Substitutions in a minibinder against an amidohydrolase-related protein

The starting design is a 74-residue minibinder, modelled with a helix and a short strand lying against its target, an amidohydrolase-related domain-containing protein from Candidatus Marsarchaeota group 1.

Target sequence, possibly a single domain of the protein: MAIDLHVHYVDISVIEALESEPMTYGVRVSEERDGYSFVFPNGEKRIMPYALTKIDDYEKRPGIEISVLSPWIELSRGGFTEDQAAKLFKLVNEGLFKVFKRNPKKFLFW

Starting design: SRRRTVRFLARYPGAIRALLRIYEREDDPDMEIYFPSGSVLNRRELKEVLDEVAREFPDAYRRARAEAERLMAA

This is the structural model for those sequences.
Amino acid sequence: MAIDLHVHYVDISVIEALESEPMTYGVRVSEERDGYSFVFPNGEKRIMPYALTKIDDYEKRPGIEISVLSPWIELSRGGFTEDQAAKLFKLVNEGLFKVFKRNPKKFLFW
Amino acid sequence: SRRRTVRFLARYPGAIRALLRIYEREDDPDMEIYFPSGSVLNRRELKEVLDEVAREFPDAYRRARAEAERLMAA
């Protein structure tokens, strides 16, 4: 069996929450042609590919029996207050946990 | 290469937790574990790495094991 440890995932519920409560998390998110645009508290902008929200594409990969999910690495960029960082990582981890609970044979998380 | 993998895991306790769960749950000796570095380990090599993490970074390993046990109980 094959197990992939290098799978980045951000649940769509995270995107929805960030769009509705930008002041709570300190991140502004909007849709652009190439992905979700994130503006971080330090003013940096990064584009997260839409593909990182598409759990079905990970689920149907032939030959990969288990995918170990981790958040998008750019979510650890600086400028967050301690409160913002805690709330953001709680939100992100709740999204990963939802996917794990729905298919624990296929998905684990970091 | 093994040294690098051990140091990688010590920096990412969530990876230790996930691998402990995989090791406990899956007994396929020919499993292929694909690391972000591109390294590929089998089950025996995974155990050797986890054992070395336990020796070199006992606090990180202990925390990850406790978390893995909580997830298995749920």
């Amino acid at each position: 069996m094959a197990i992939d440890l290098h799978v980045h995932y951000v649940d769509i519920s995270v995107i929805e929450a960030l769009e509705s409560e930008p002041m709570t998390y300190g991140v502004r998110v909007s849709e652009e042609r190439d992905g979700y645009s994130f503006v971080f508290p330090n003013g940096e902008k990064r584009i997260m590919p839409y593909a990182l929200t598409k759990i079905d594409d990970y689920e149907k990969r032939p030959g990969i029996e288990i995918s170990v999910l981790s958040p998008w690495i750019e979510l650890s960029r600086g400028g967050f207050t301690e409160d913002q960082a805690a709330k953001l990582f709680k939100l992100v981890n709740e999204g990963l946990f939802k996917v794990f609970k729905r298919n624990p044979k296929k998905f684990l998380f970091w | 290469s093994r040294r690098r993998t051990v140091r990688f895991l010590a920096r990412y306790p969530g990876a230790i937790r996930a691998l402990l769960r995989i090791y406990e749950r899956e007994d396929d000796p020919d499993m292929e574990i694909y690391f972000p570095s591109g390294s590929v380990l089998n089950r025996r090599e995974l155990k050797e790495v986890l054992d070395e993490v336990a020796r070199e970074f006992p606090d990180a390993y202990r925390r990850a094991r406790a978390e893995a046990e909580r997830l298995m109980a749920a």

The binder's strand, Glu32 to Phe35, pairs through backbone hydrogen bonds with target Met1, Ile3 and Leu5. Its second helix lies across target Ile3, Leu5 and Leu108, while binder Phe8, Tyr12 and Ala15 gather around target Trp110.

All structures and effects here come from predicting and comparing interfaces, and none is measured. Each design makes one substitution in the template, the best binder so far.

1. Changing arginine 17 to aspartate, in the second helix, is computed to be strongly unfavorable. Arg17 hydrogen-bonds to the backbone of target Phe109 and Trp110, and with aspartate the binder cannot be placed reliably. A short, acidic side chain presumably cannot stand in for a long hydrogen-bond donor.

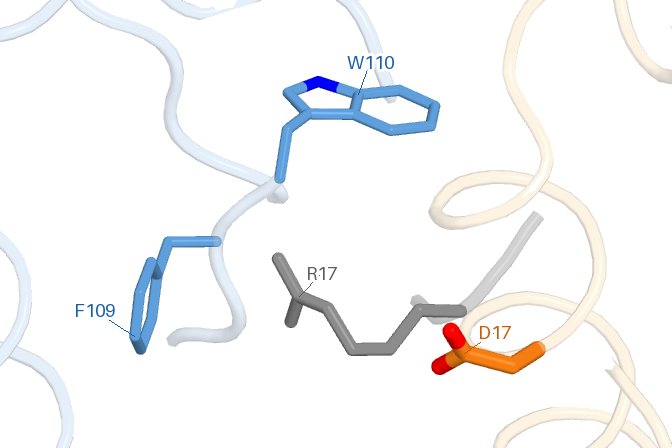
Arginine 17 to aspartate, with the old side chain in gray, the new one in orange, and target Phe109 and Trp110 in blue. Throughout, dashed lines are the polar contacts of just the one model drawn; the text goes by what most predictions agree on, which may be fewer bonds.

2. The design taking tyrosine 34 to glutamine underperforms in silico. Tyr34, in the strand, rests against target Ala2 while its backbone pairs with Ile3 and Leu5, whereas the glutamine version has no well-defined position on the target. Glutamine could make the same backbone bonds, so the ring may be helping to support the strand.

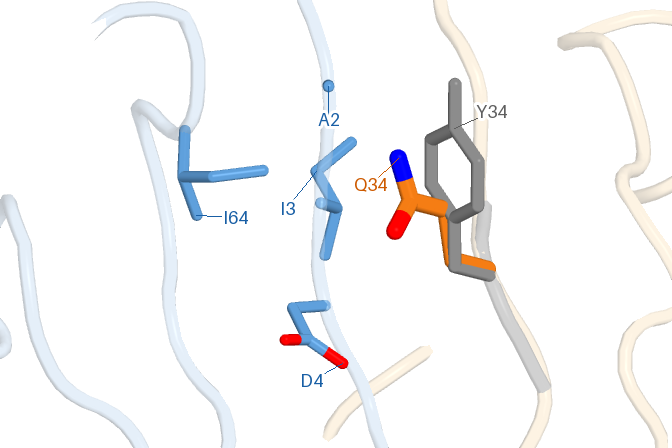
Tyrosine 34 to glutamine, beside target Ala2, Ile3, Asp4 and Ile64.

3. For arginine 17 to methionine, the predicted effect is large and negative. Methionine has much of arginine's length but cannot donate hydrogen bonds to the backbone of target Phe109 and Trp110. The docking again becomes uncertain, suggesting that reach alone is not enough.

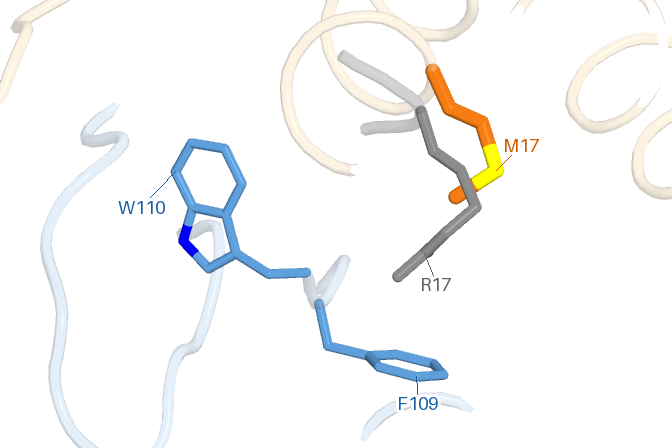
Arginine 17 to methionine, with target Phe109 and Trp110.

4. Changing tyrosine 12 to histidine, in the loop before the second helix, gives a design that outperforms the template in silico and replaces it. Both rings lie against target Trp110, so the contacts do not explain the gain. The smaller ring may simply fit better beside the indole.

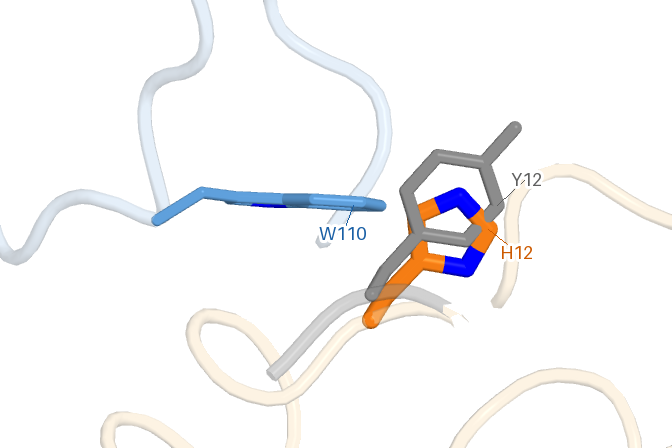
Tyrosine 12 to histidine, next to target Trp110.

5. With His12 carried forward, tyrosine 34 to phenylalanine is computed to be neutral, and the template stays. Phenylalanine keeps both the contact with target Ala2 and the backbone pairing with Ile3 and Leu5. The tyrosine hydroxyl appears dispensable.

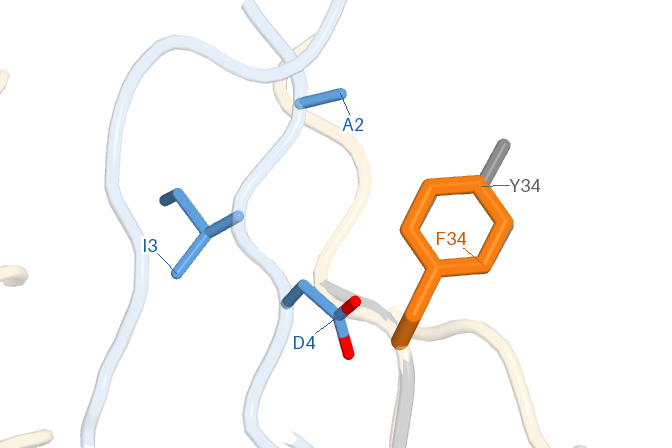
Tyrosine 34 to phenylalanine, alongside target Ala2, Ile3 and Asp4.

6. Taking alanine 74 to valine has essentially no predicted effect and is not kept. This is the binder's last residue, and neither side chain makes a lasting contact with the target, so the added bulk probably has nothing to act on.

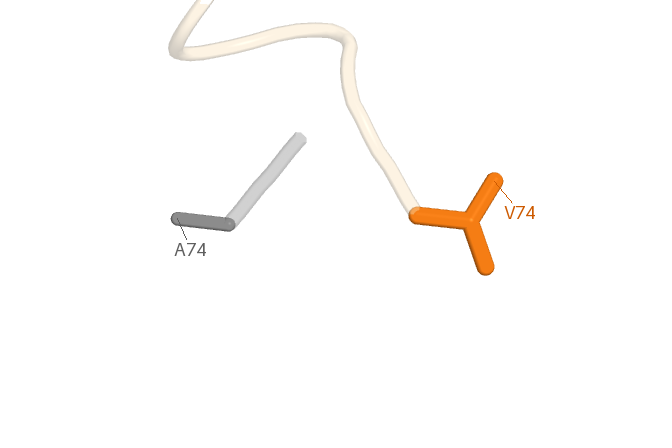
Alanine 74 to valine, with the old binder laid onto the new pose and no target residue near enough to draw.

7. The substitution of glutamate 26 to lysine underperforms by a wide margin in silico. Glu26, in the loop after the second helix, sits against target Met1 and Ile66, and with lysine no dependable arrangement of the complex emerges. Lysine also has methylenes to offer these residues, so the reversed charge is a plausible cause, although Glu26 shows no salt bridge to the target.

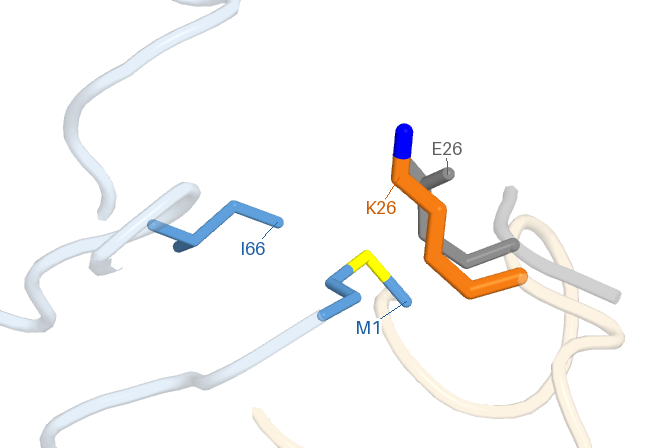
Glutamate 26 to lysine, near target Met1 and Ile66.

8. Arginine 17 to methionine, now in the His12 template, is again computed to be strongly unfavorable. Without the side chain that bonds to the backbone of target Phe109 and Trp110, the binder's placement is once more in doubt. His12 evidently does not compensate.

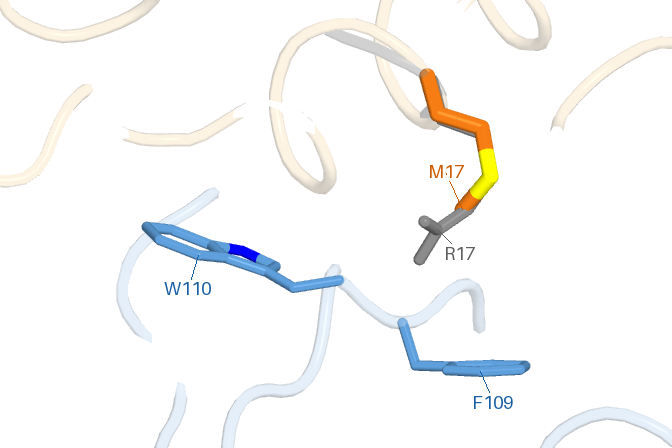
Arginine 17 to methionine, shown with target Phe109 and Trp110.

9. For alanine 18 to serine, in the second helix, the predicted effect is positive, and Ser18 joins His12 in the template. Serine retains alanine's contact with target Leu108, reaches Val68 and hydrogen-bonds to the backbone of Phe109. Binder Arg17, Arg25 and Pro36 also gain packing against target Phe109, Lys105 and Leu5, respectively. The hydroxyl probably helps seat the helix by adding a polar anchor with very little bulk.

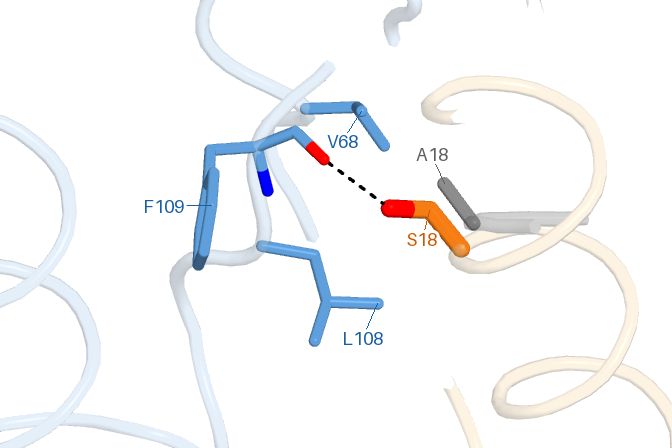
Alanine 18 to serine, among target Val68, Leu108 and Phe109.

10. In this template, tyrosine 34 to phenylalanine performs about equally in silico and is not adopted. The contact with target Ala2 and the strand pairing persist. Binder Leu71, in the fourth helix, loses touch with target Phe97 at no apparent cost.

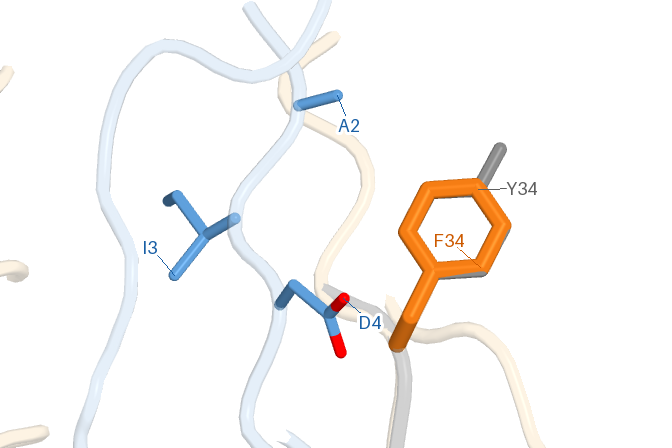
Tyrosine 34 to phenylalanine, with target Ala2, Ile3 and Asp4.

11. Changing phenylalanine 35 to glutamine, at the end of the strand, is computed to be unfavorable. The ring lies against target Leu5, which glutamine only grazes. Binder Pro36 also comes away from Leu5, and binder Leu71 shifts from target Phe97 to Phe100. A polar amide is likely a poor cover for this hydrophobic spot.

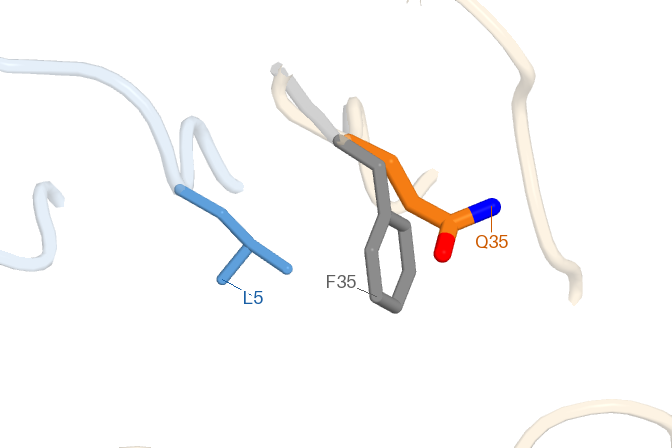
Phenylalanine 35 to glutamine, beside target Leu5.

12. Serine 18 to glutamine has a strongly negative predicted effect. Serine fits against target Val68 and Leu108 while bonding to the Phe109 backbone, but glutamine leaves the binding mode unresolved. Since both alanine and serine are accommodated, the likeliest problem is size.

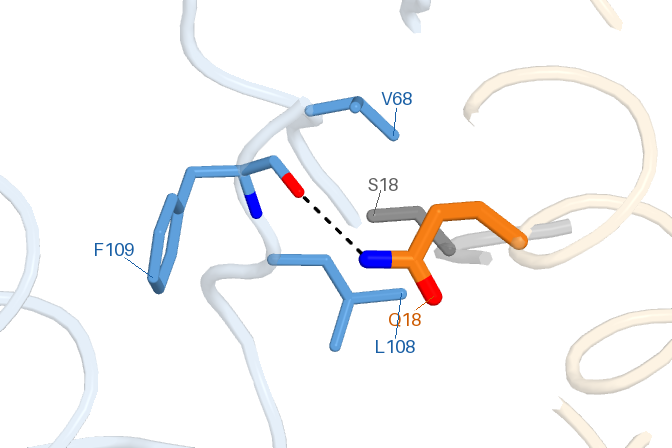
Serine 18 to glutamine, with target Val68, Leu108 and Phe109.

13. The design taking arginine 25 to methionine underperforms the template in silico. From the end of the second helix, Arg25 hydrogen-bonds to the backbone of target Pro104 and Lys105 and leans on Lys105. Methionine merely brushes target Ile66 and Lys105. This target loop seems to need a donor for its carbonyls, which a thioether cannot supply.

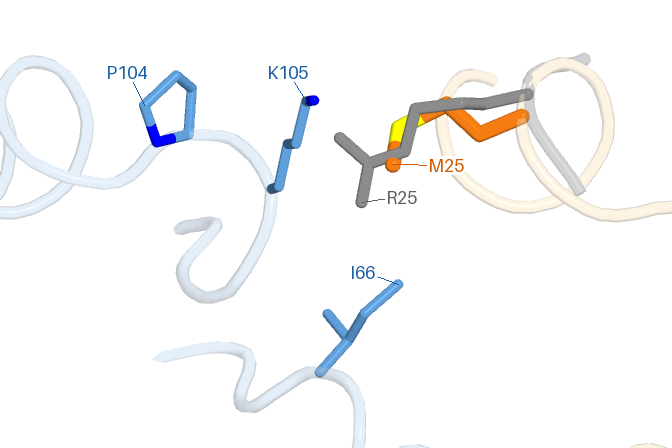
Arginine 25 to methionine, near target Ile66, Pro104 and Lys105.

14. Tyrosine 34 to tryptophan is computed to be neutral, leaving the template unchanged. The strand pairing holds, and the larger ring extends from target Ala2 to Asp4 and Ile64. Elsewhere, binder Leu71 picks up target Phe100, while binder Asp28 loses its hydrogen bond to the backbone of target Met1. These changes may cancel, or the extra packing may be worth little.

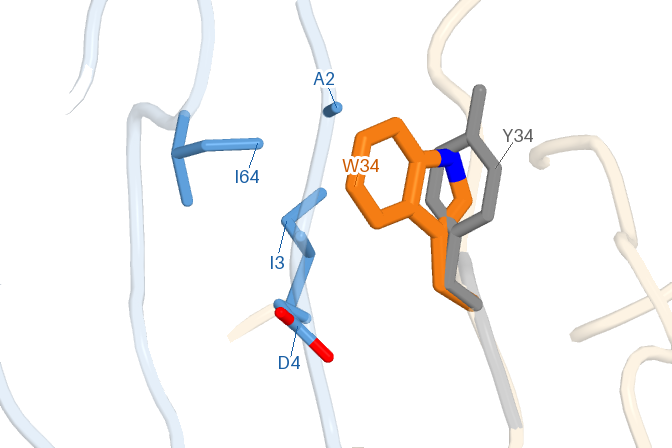
Tyrosine 34 to tryptophan, alongside target Ala2, Ile3, Asp4 and Ile64.

15. For isoleucine 33 to methionine, in the strand, the predicted effect is negative. Isoleucine spans target Ile3 and Leu5, whereas methionine meets only Ile3, and binder Met31 loses its own contact with that residue. The branched, strand-favoring isoleucine probably fills this surface better than a flexible chain does.

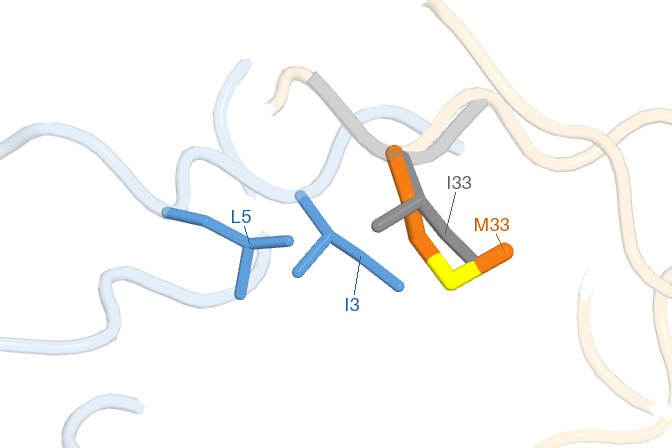
Isoleucine 33 to methionine, with target Ile3 and Leu5.

16. The design changing alanine 15 to leucine greatly outperforms the template in silico and takes its place. Alanine, early in the second helix, scarcely reaches target Trp110, while leucine packs against both Trp110 and Leu5. Binder Leu71 also gains target Phe100, and binder Pro36 leaves target Leu5. Leucine appears to fill a hydrophobic gap between the two ends of the target chain.

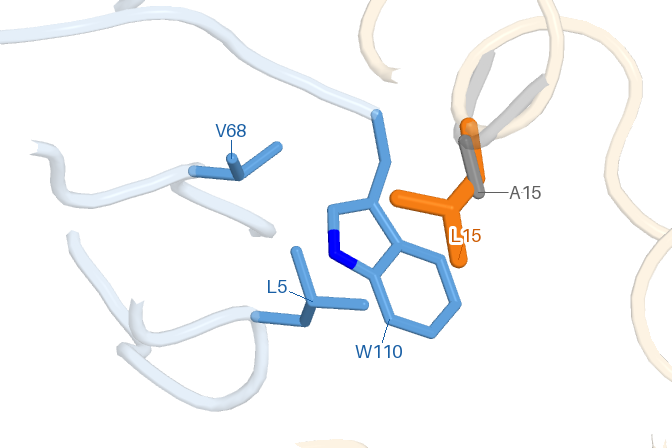
Alanine 15 to leucine, among target Leu5, Val68 and Trp110.

17. Taking the new leucine 15 to methionine is computed to be strongly unfavorable. Methionine still meets target Leu5 and Trp110 and even adds Val68, so the contacts alone do not account for the drop. Leucine's branched shape may fit more snugly, with less flexibility to give up on burial.

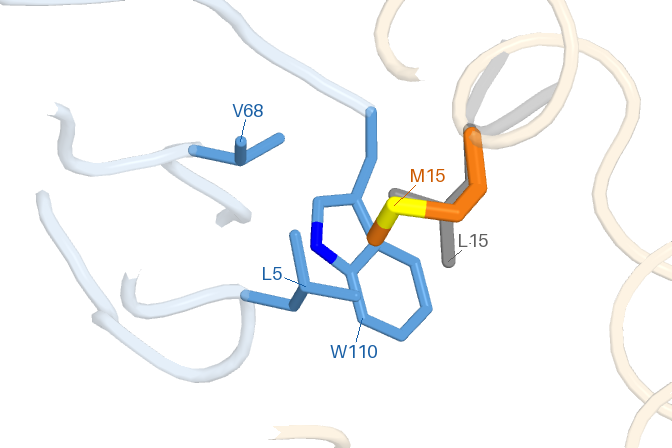
Leucine 15 to methionine, with target Leu5, Val68 and Trp110.

18. In the Leu15 template, tyrosine 34 to phenylalanine makes no appreciable predicted difference and is not retained. Here Tyr34 engages the target only through backbone bonds to Ile3 and Leu5. Phenylalanine keeps these and restores packing against target Ala2, which suggests that this contact contributes little.

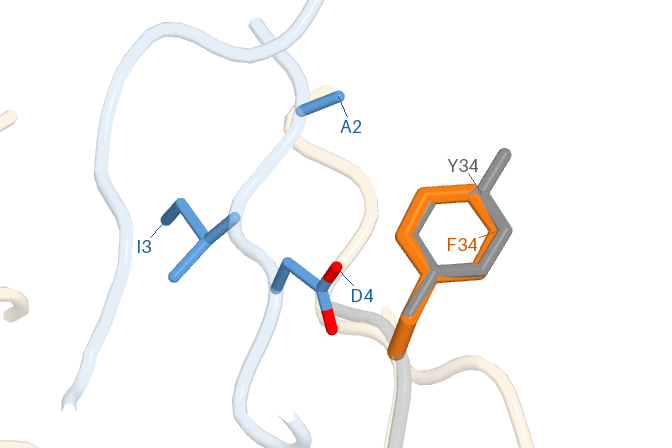
Tyrosine 34 to phenylalanine, next to target Ala2, Ile3 and Asp4.

The best overall is design 16, which combines tyrosine 12 to histidine, alanine 15 to leucine and alanine 18 to serine. It far outperforms the starting design in silico, and its interface is predicted with confidence.

Final design: SRRRTVRFLARHPGLIRSLLRIYEREDDPDMEIYFPSGSVLNRRELKEVLDEVAREFPDAYRRARAEAERLMAA

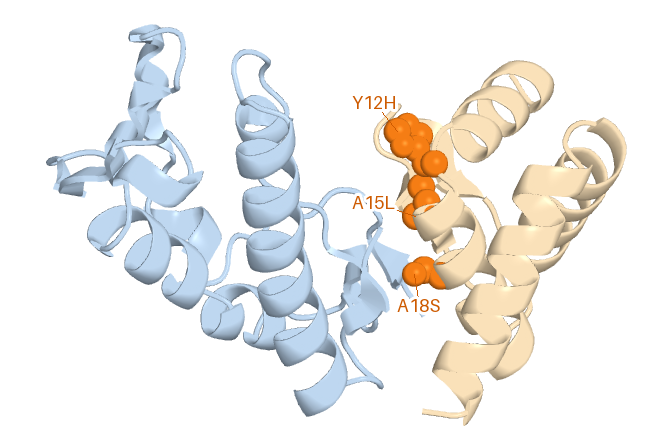
The whole final complex, with the target in pale blue, the binder in pale orange and the side chains that differ from the start as orange spheres.

Against this target, the predictions favor a binder that pairs a strand with the target's N-terminal backbone and covers the hydrophobic surface formed by target Ile3, Leu5, Leu108 and Trp110. In the binder's strand, that means isoleucine at 33, phenylalanine at 35 and an aromatic residue at 34, where tyrosine, phenylalanine and tryptophan serve about equally. Around target Trp110, histidine is preferred to tyrosine at binder position 12, and leucine is much preferred to alanine or methionine at 15.

They also favor side-chain hydrogen bonds from the binder's second helix to the target's backbone: Arg17 to target Phe109 and Trp110, the small Ser18 to target Phe109, and Arg25 to target Pro104 and Lys105. The changes to avoid in the binder are removing the donors at 17 or 25, crowding position 18, replacing Glu26 with lysine, trading the rings at 34 or 35 for glutamine, and putting methionine in place of the branched side chains at 15 or 33.